The target is MraZ from Spirochaetota, a bacterial transcriptional regulator. Its binding site combines a stretch of strands and loops with a helical segment near the C terminus, and presents both nonpolar and acidic side chains.

Target sequence: MKKYFYGEYLNTLDEKGRIAFPAKLREILGGEVIWITKGMDNDRSLMIYSPEEWDKLLQDLDGKINIYNRDSRWLYRKFIAPAREVVIDKNGRIAIPHSLREYANLKKDCVFLGMNKVIELWDVDTFNDEDSKASENGINSFEELGRLSKQPSMN

The starting design is a 66-residue minibinder with two helices: SEEEAERDFRRFDREFQRLLAEAKARAQAAHQAGDEEAYRAARETIRELYRIQRRFMMYIGRLLEQ

Structure prediction before any mutation:
């Protein structure tokens, strides 16, 4: 049994802001509930977490977020505050909150990407632009990691 | 095959997590030092790592569908 999210799944957003949650990802998720928030590092995408992974994320941040610290307040406002709990409905669809749809510029054609512990959701055009920045020099994923591993590390 | 996918995943994820942690540490140190050039370089490395991971996880998906 697979214990991680993987693969690429194309689906369309309807006029009410609902989209089919991919059956394979639902199978791996093992439940009906997800948490959805903004993508990392200002990516115009959405991050989707299982409840277990969302709880782990909140625990990792606990004790590191100080409301009297400006950096902590901005992190909270940017990442935690926009997060929403969403239920996969009886038809296998999720309703994506309007503000998150605007953030990620989700129009019609969207792609879900299994990313190990999390799922990414992108507008297809936005994803294609981001993916085109990846190296196309005939280097596979292990060789590309090897290239990055030769960069000096900070002690 | 599932065995092949599991083996490749474990190898990739181990190296990926190590490089990601190193790049995040560089970004944090650069931010604290006010070194904008180093900060941007470290963040670009992080973005590149996620691009690599996306392709790898798509490859894993293809292996598991065979």
């Amino acid at each position: 049994m697979k214990k991680y999210f993987y693969g690429e799944y194309l689906n369309t957003l309807d006029e009410k802001g609902r989209i089919a949650f991919p059956a394979k990802l639902r199978e791996i998720l093992g439940g009906e509930v997800i948490w959805i928030t903004k993508g990392m590092d200002n990516d115009r995408s959405l991050m989707i977490y299982s409840p277990e992974e969302w709880d782990k994320l909140l625990q990792d941040l606990d004790g590191k977020i100080n409301i009297y610290n400006r950096d902590s307040r901005w992190l909270y406002r940017k990442f935690i505050a926009p997060a929403r709990e969403v239920v996969i409905d009886k038809n296998g669809r999720i309703a994506i909150p309007h503000s998150l749809r605007e953030y990620a510029n989700l129009k019609k054609d969207c792609v879900f990407l299994g990313m190990n512990k999390v799922i990414e959701l992108w507008d297809v055009d936005t994803f294609n632009d981001e993916d085109s920045k990846a190296s196309e020099n005939g280097i596979n994923s292990f060789e590309e990691l090897g290239r990055l591993s030769k960069q000096p590390s900070m002690n | 095959s599932e065995e092949e996918a599991e083996r490749d995943f474990r190898r990739f994820d181990r190296e990926f997590q190590r490089l990601l942690a190193e790049a995040k540490a560089r970004a944090q140190a650069a931010h604290q030092a006010g070194d904008e050039e180093a900060y941007r370089a470290a963040r670009e490395t992080i973005r590149e790592l996620y691009r690599i991971q996306r392709r790898f996880m798509m490859y894993i998906g293809r292996l598991l569908e065979q």

The binder's second helix runs past target Tyr6, Leu113 and Met115, and both helices meet the target helix bearing Phe142, Leu145 and Leu148. All structures and binding effects here are computed, not measured. Each mutant is compared with the parent, the best design up to that point, and mutations always refer to the binder.

When F12L and M57I are introduced, the predicted complex is far weaker, and the binder has no reliable placement. In the parent, Phe12 rests against target Ser141, Phe142 and Leu145, while Met57 lies against target Tyr4 and Tyr6 and forms a backbone hydrogen bond with Gly7. Both nonpolar side chains change shape, so this mutant alone cannot apportion the loss.

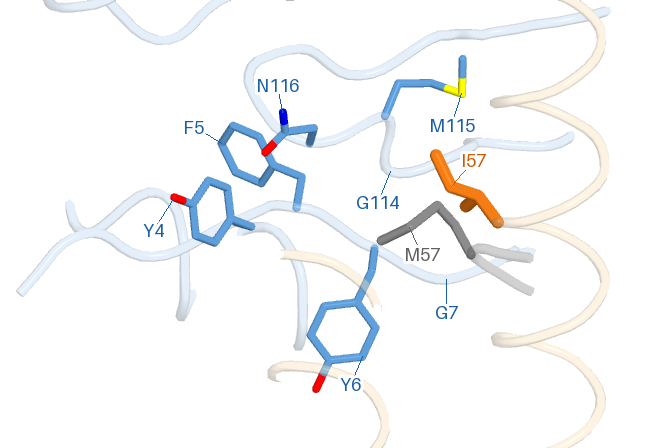
M57I near target Tyr4, Tyr6 and Gly7, with the old side chain in gray, the new one in orange and target residues in blue. Here and below, any dashes link polar atoms that lie close in one sampled model; some don't hold up in repeat predictions, and the text doesn't count them.

It would seem that E15M with A29I leaves predicted affinity about where it was. Glu15 only grazes target Leu145 and Ser149, whereas methionine settles against Leu145. Position 29 makes no lasting contact with either side chain. The extra nonpolar contact brings no evident gain, and the parent is retained.

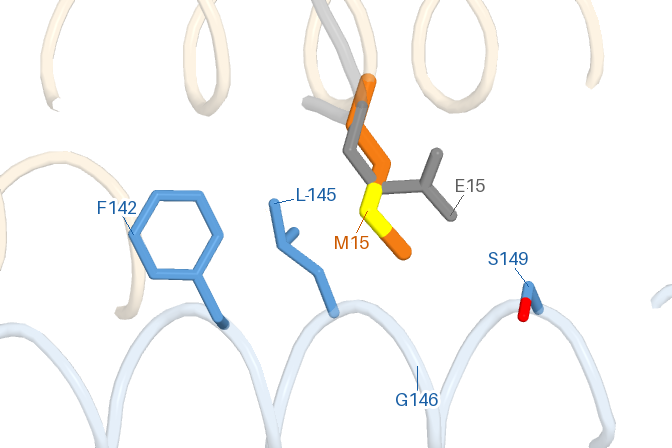
E15M beside target Phe142, Leu145 and Ser149.

Under R11N, the computed affinity hardly moves. The shorter, neutral asparagine touches target Phe142 just as arginine does, which suggests that neither length nor positive charge matters much here. The parent stays.

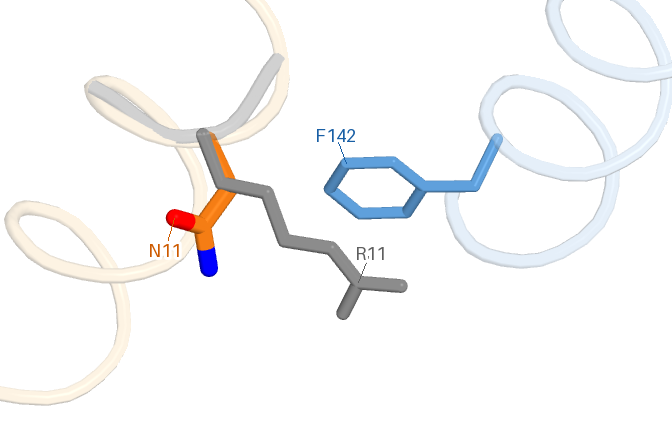
R11N next to target Phe142.

Against the parent, R11L with F56Y likely ties on predicted binding. Leu11 loses touch with target Phe142, and Tyr56 only brushes Ser141 and Phe142, where phenylalanine sits snugly. Elsewhere, binder Glu6 and Phe9 pick up target Met1, while binder Met57 leaves Tyr4. Gains and losses may cancel, and neither mutation is kept.

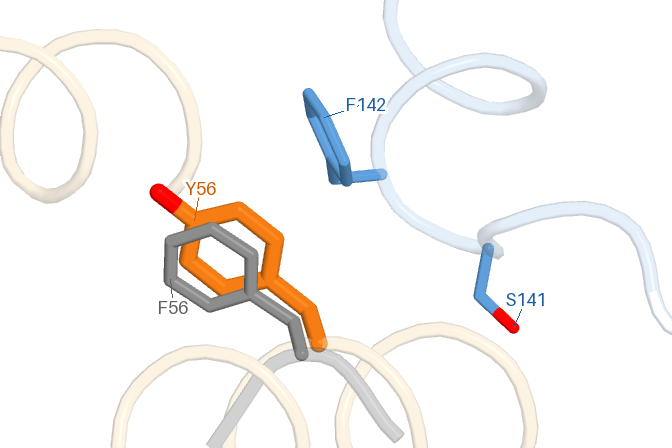
F56Y alongside target Ser141 and Phe142.

When M57E is introduced, the modelled complex is far weaker, with no dependable binding geometry. This single mutation isolates position 57. Methionine offers a flexible, nonpolar chain to target Tyr4 and Tyr6, whereas glutamate would bring a carboxylate that is costly to remove from water, a likely reason for the loss.

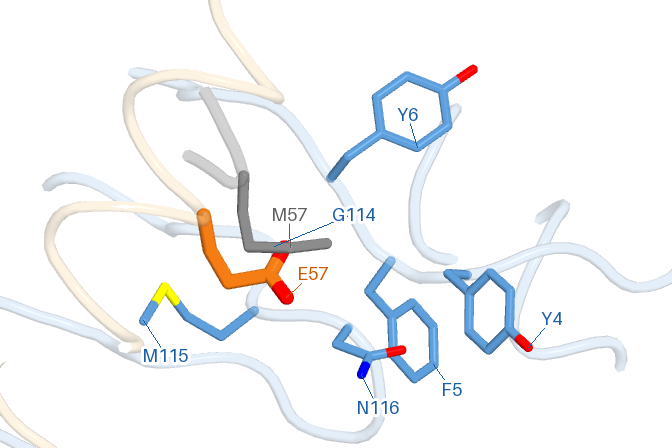
M57E among target Tyr4, Tyr6 and Met115.

It would seem that R18E with I52V leaves predicted affinity higher, and this mutant becomes the parent. Position 18 has no stable contact before or after. Val52, one carbon smaller than isoleucine, still meets target Ser141, Glu144 and Leu145, while binder Phe16 gains contact with Leu145 and binder Arg10 with target Met1. The smaller residue may let the helices settle more closely, although an effect of the charge reversal cannot be excluded.

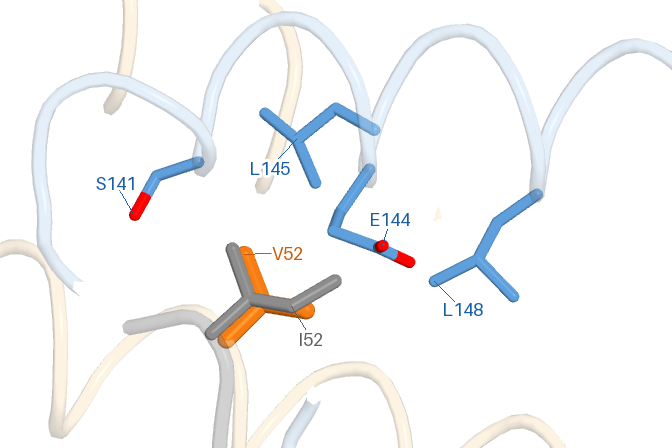
I52V facing target Ser141, Glu144 and Leu145.

Under E15K and R62E, the computed affinity moves downward. Lys15 skims target Leu145, much as glutamate skims Phe142 and Leu145, and position 62 remains clear of the target. Yet the binder shifts, separating its Phe12 from target Ser141, Glu48 from Leu148 and Arg10 from Met1. The local contacts do not explain this movement, and both charge reversals are dropped.

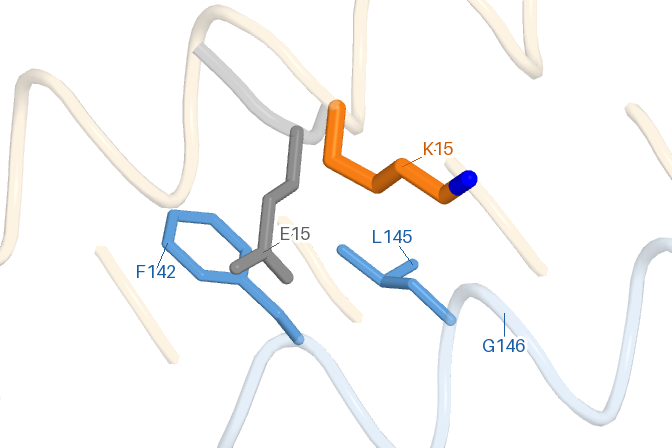
E15K near target Phe142 and Leu145.

Against the parent, L19V with M58I likely wins on predicted binding, and both mutations are carried forward. Val19 keeps target Ser149 but exchanges Leu145 for Leu148. Ile58 lies against target Glu8 and Leu113, as methionine does. These compact, branched side chains may fit with less loss of flexibility, but their separate contributions are unknown.

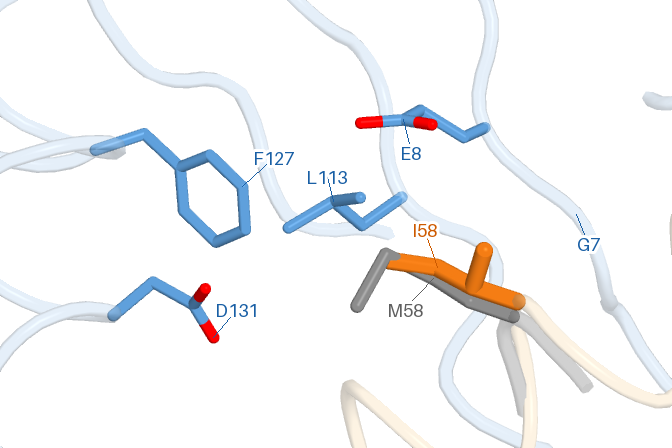
M58I against target Glu8 and Leu113.

When L64A is introduced, the predicted complex is tighter, giving a new parent. Alanine still touches target Tyr6, so the bulk of leucine appears unnecessary. Far along the binder, Glu2 gains a salt bridge with target Lys24. Trimming position 64 may allow a small adjustment that brings these charges together.

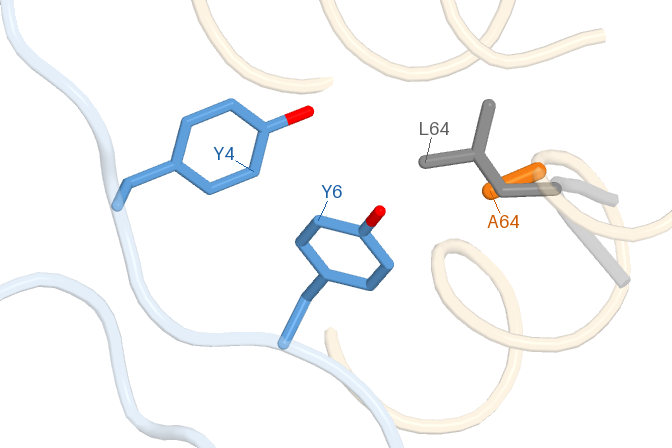
L64A beside target Tyr4 and Tyr6.

It would seem that M57I, now on its own, leaves predicted affinity far lower, and no trustworthy complex emerges. The parent's Met57 nestles among target Tyr4, Tyr6 and Met115 while its backbone bonds to Gly7. Isoleucine is nonpolar too, but shorter and branched near the backbone. Together with M57E, this suggests that the site needs both the shape and the nonpolar character of methionine.

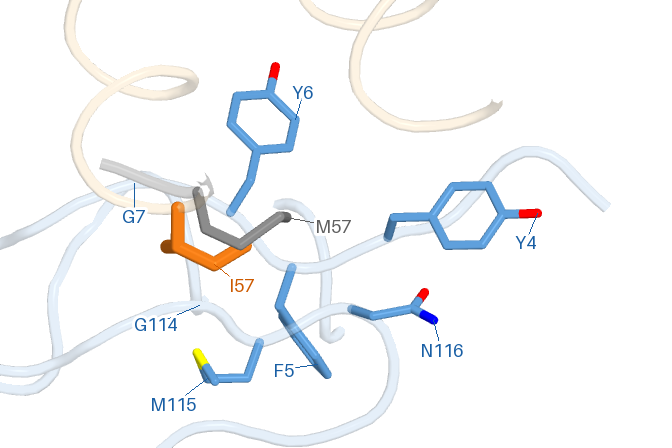
M57I surrounded by target Tyr4, Tyr6, Gly7 and Met115.

Under F16Y and R51V, the modelled affinity falls. Tyr16 preserves the contact with target Leu145. Arg51, however, forms a salt bridge with target Glu130 and lies along Lys133 and Ala134, and valine reaches none of them. Binder Tyr50 gains target Met115 and Glu120, but the hydrogen bond between binder Met57 and target Gly7 disappears. Losing arginine is a plausible cause, though the pair leaves this unsettled.

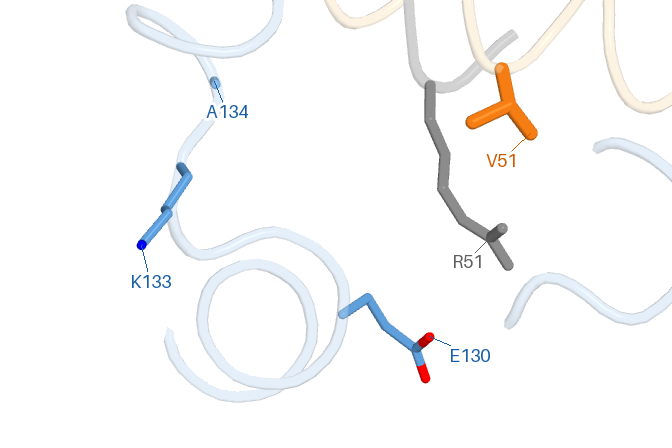
R51V opposite target Glu130, Lys133 and Ala134.

Against the parent, R51Q likely loses on predicted binding. Glutamine is polar but neutral and only just reaches target Glu130. Binder Arg47 also loses its salt bridge with target Asp41, and binder Arg55 its hydrogen bond to the backbone of Asp131. Arginine's reach and charge thus appear to outweigh any repulsion from target Lys133, and Arg51 stays.

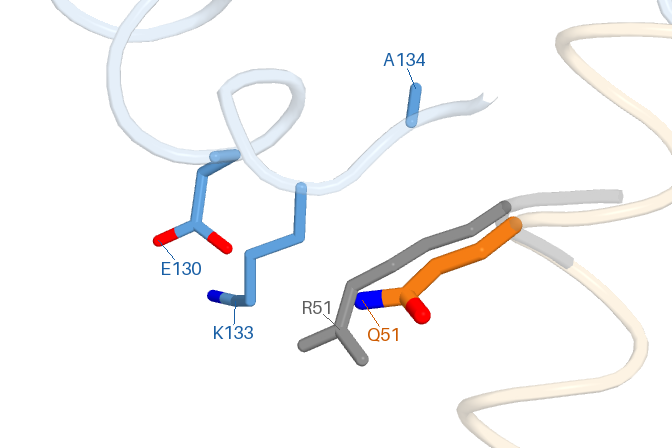
R51Q near target Glu130, Lys133 and Ala134.

When E6D and A25K are introduced, the predicted complex is essentially no different. Glu6 hydrogen-bonds to target Tyr4 through a backbone group, and Asp6 also bonds to that residue. Position 25 stays off the interface. Binder Thr45 loses target Leu148 and binder Met57 loses Tyr4 without apparent cost, and the parent stands.

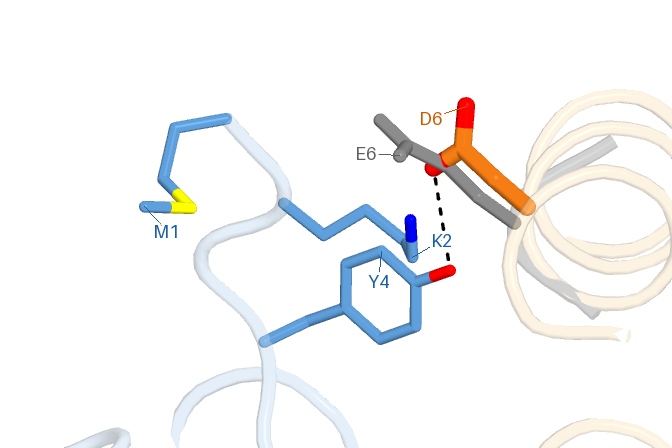
E6D beside target Met1, Lys2 and Tyr4.

It would seem that R47Y leaves computed affinity lower. Tyrosine gives up arginine's salt bridge with target Asp41 in exchange for hydrogen bonds to Asp43 and Glu130. The salt bridge between binder Glu48 and target Arg147 is lost as well. In this acidic region, neutral hydrogen bonds appear to be a poor substitute for a positive charge, so Arg47 is retained.

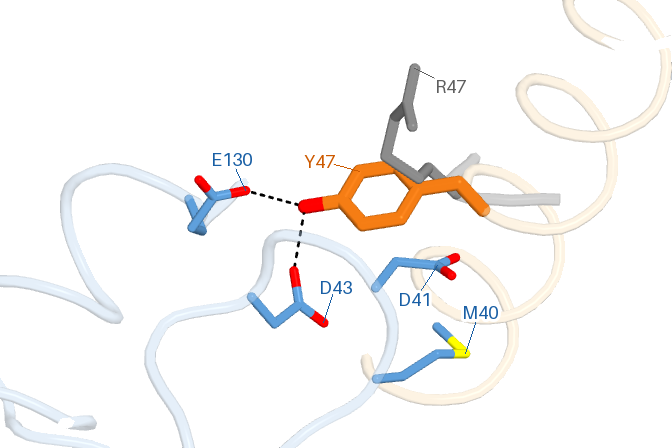
R47Y among target Asp41, Asp43 and Glu130.

Under L49F and F56E, the predicted affinity declines and the binder shifts. Phe49 meets target Ser141 in place of Leu148, while Glu56 abandons the contact that phenylalanine makes with Ser141. Binder Phe12, Phe16 and Val19 lose target Ser141, Leu145 and Leu148, respectively. Added bulk, added charge or both may unseat this largely nonpolar cluster, and neither mutation is kept.

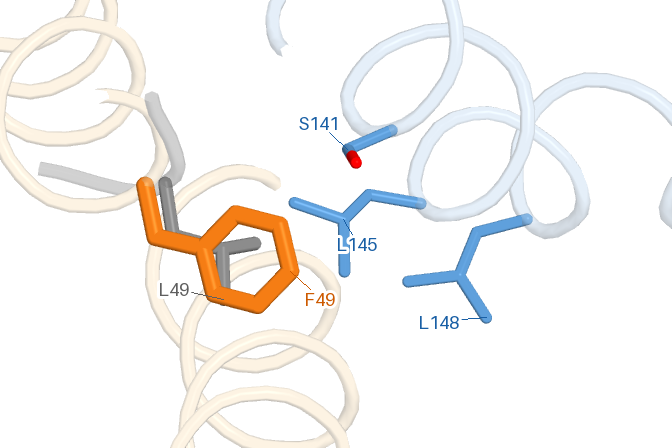
L49F near target Ser141, Leu145 and Leu148.

Against the parent, I60F likely loses on predicted binding, and by a wide margin. Isoleucine touches target Tyr6, whereas phenylalanine reaches Tyr4 as well. Meanwhile binder Met57 trades target Tyr4 for Asn116, and the salt bridges from binder Glu2 to Lys24 and Glu48 to Arg147 vanish. The ring probably crowds the site and disturbs the wider fit, since Met57 leaves Tyr4 harmlessly in other mutants. Ile60 stays.

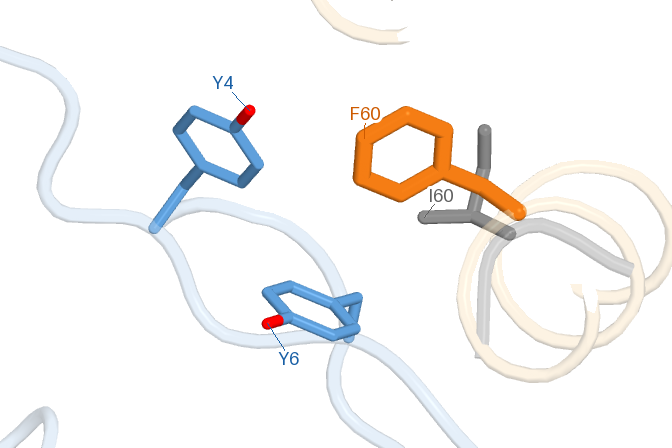
I60F against target Tyr4 and Tyr6.

When F9Y and D13Q are introduced, the modelled complex is weaker. Tyr9 keeps phenylalanine's contacts with target Tyr4 and Asn116 and adds a hydrogen bond to Asn116, but Gln13 loses the bond that aspartate makes to that same residue. Binder Glu2 also parts from target Lys24. The new bond apparently fails to offset these losses, though neither mutation can be singled out, and both are discarded.

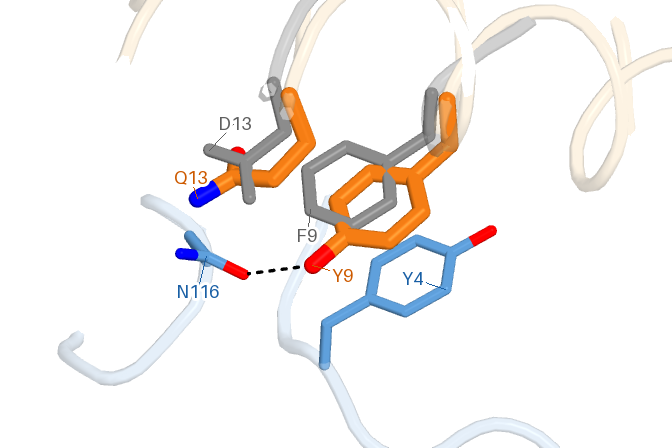
F9Y and D13Q beside target Tyr4 and Asn116.

The best design carries R18E, L19V, I52V, M58I and L64A. It has a confidently modelled interface and is predicted to bind far better than the starting design.

Final sequence: SEEEAERDFRRFDREFQEVLAEAKARAQAAHQAGDEEAYRAARETIRELYRVQRRFMIYIGRLAEQ

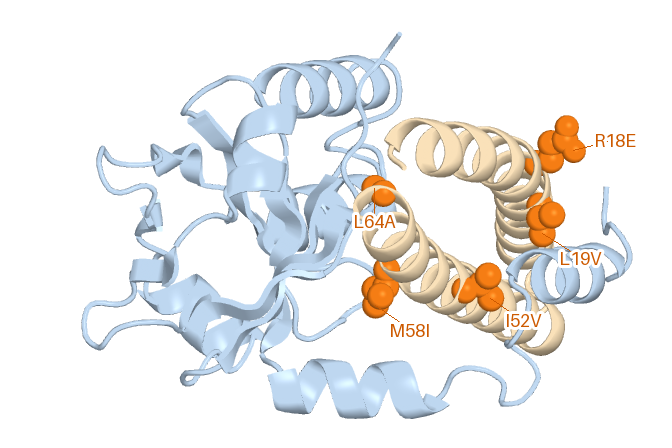
The whole final complex, with the target in pale blue, the binder in pale orange and side chains that differ from the start as orange spheres.

The predictions favor, above all, a close nonpolar fit around target Tyr4, Tyr6 and Met115. Binder position 57 calls for methionine, with its backbone bonded to target Gly7, and accepts neither isoleucine nor glutamate. Nearby, isoleucine is preferred to phenylalanine at 60, and alanine to leucine at 64. The favored designs also keep binder Phe9 and Asp13 against target Asn116.

Along the target helix from Ser141 to Ser149, they retain binder Phe12, Phe16, Leu49 and Phe56. Compact side chains, Val19 and Val52 here and Ile58 against target Leu113, accompany predicted gains, although each arrives as part of a pair. The acidic region favors long, positive side chains: binder Arg47 for target Asp41 and Arg51 for Glu130, alongside the untested Arg43, Arg54 and Arg55, which also form salt bridges. Binder positions 11, 25 and 29 appear more forgiving. The changes to avoid, by these predictions, are replacing Met57, putting a bulky ring at 60, and exchanging Arg47 or Arg51 for a neutral residue, even one that offers new hydrogen bonds.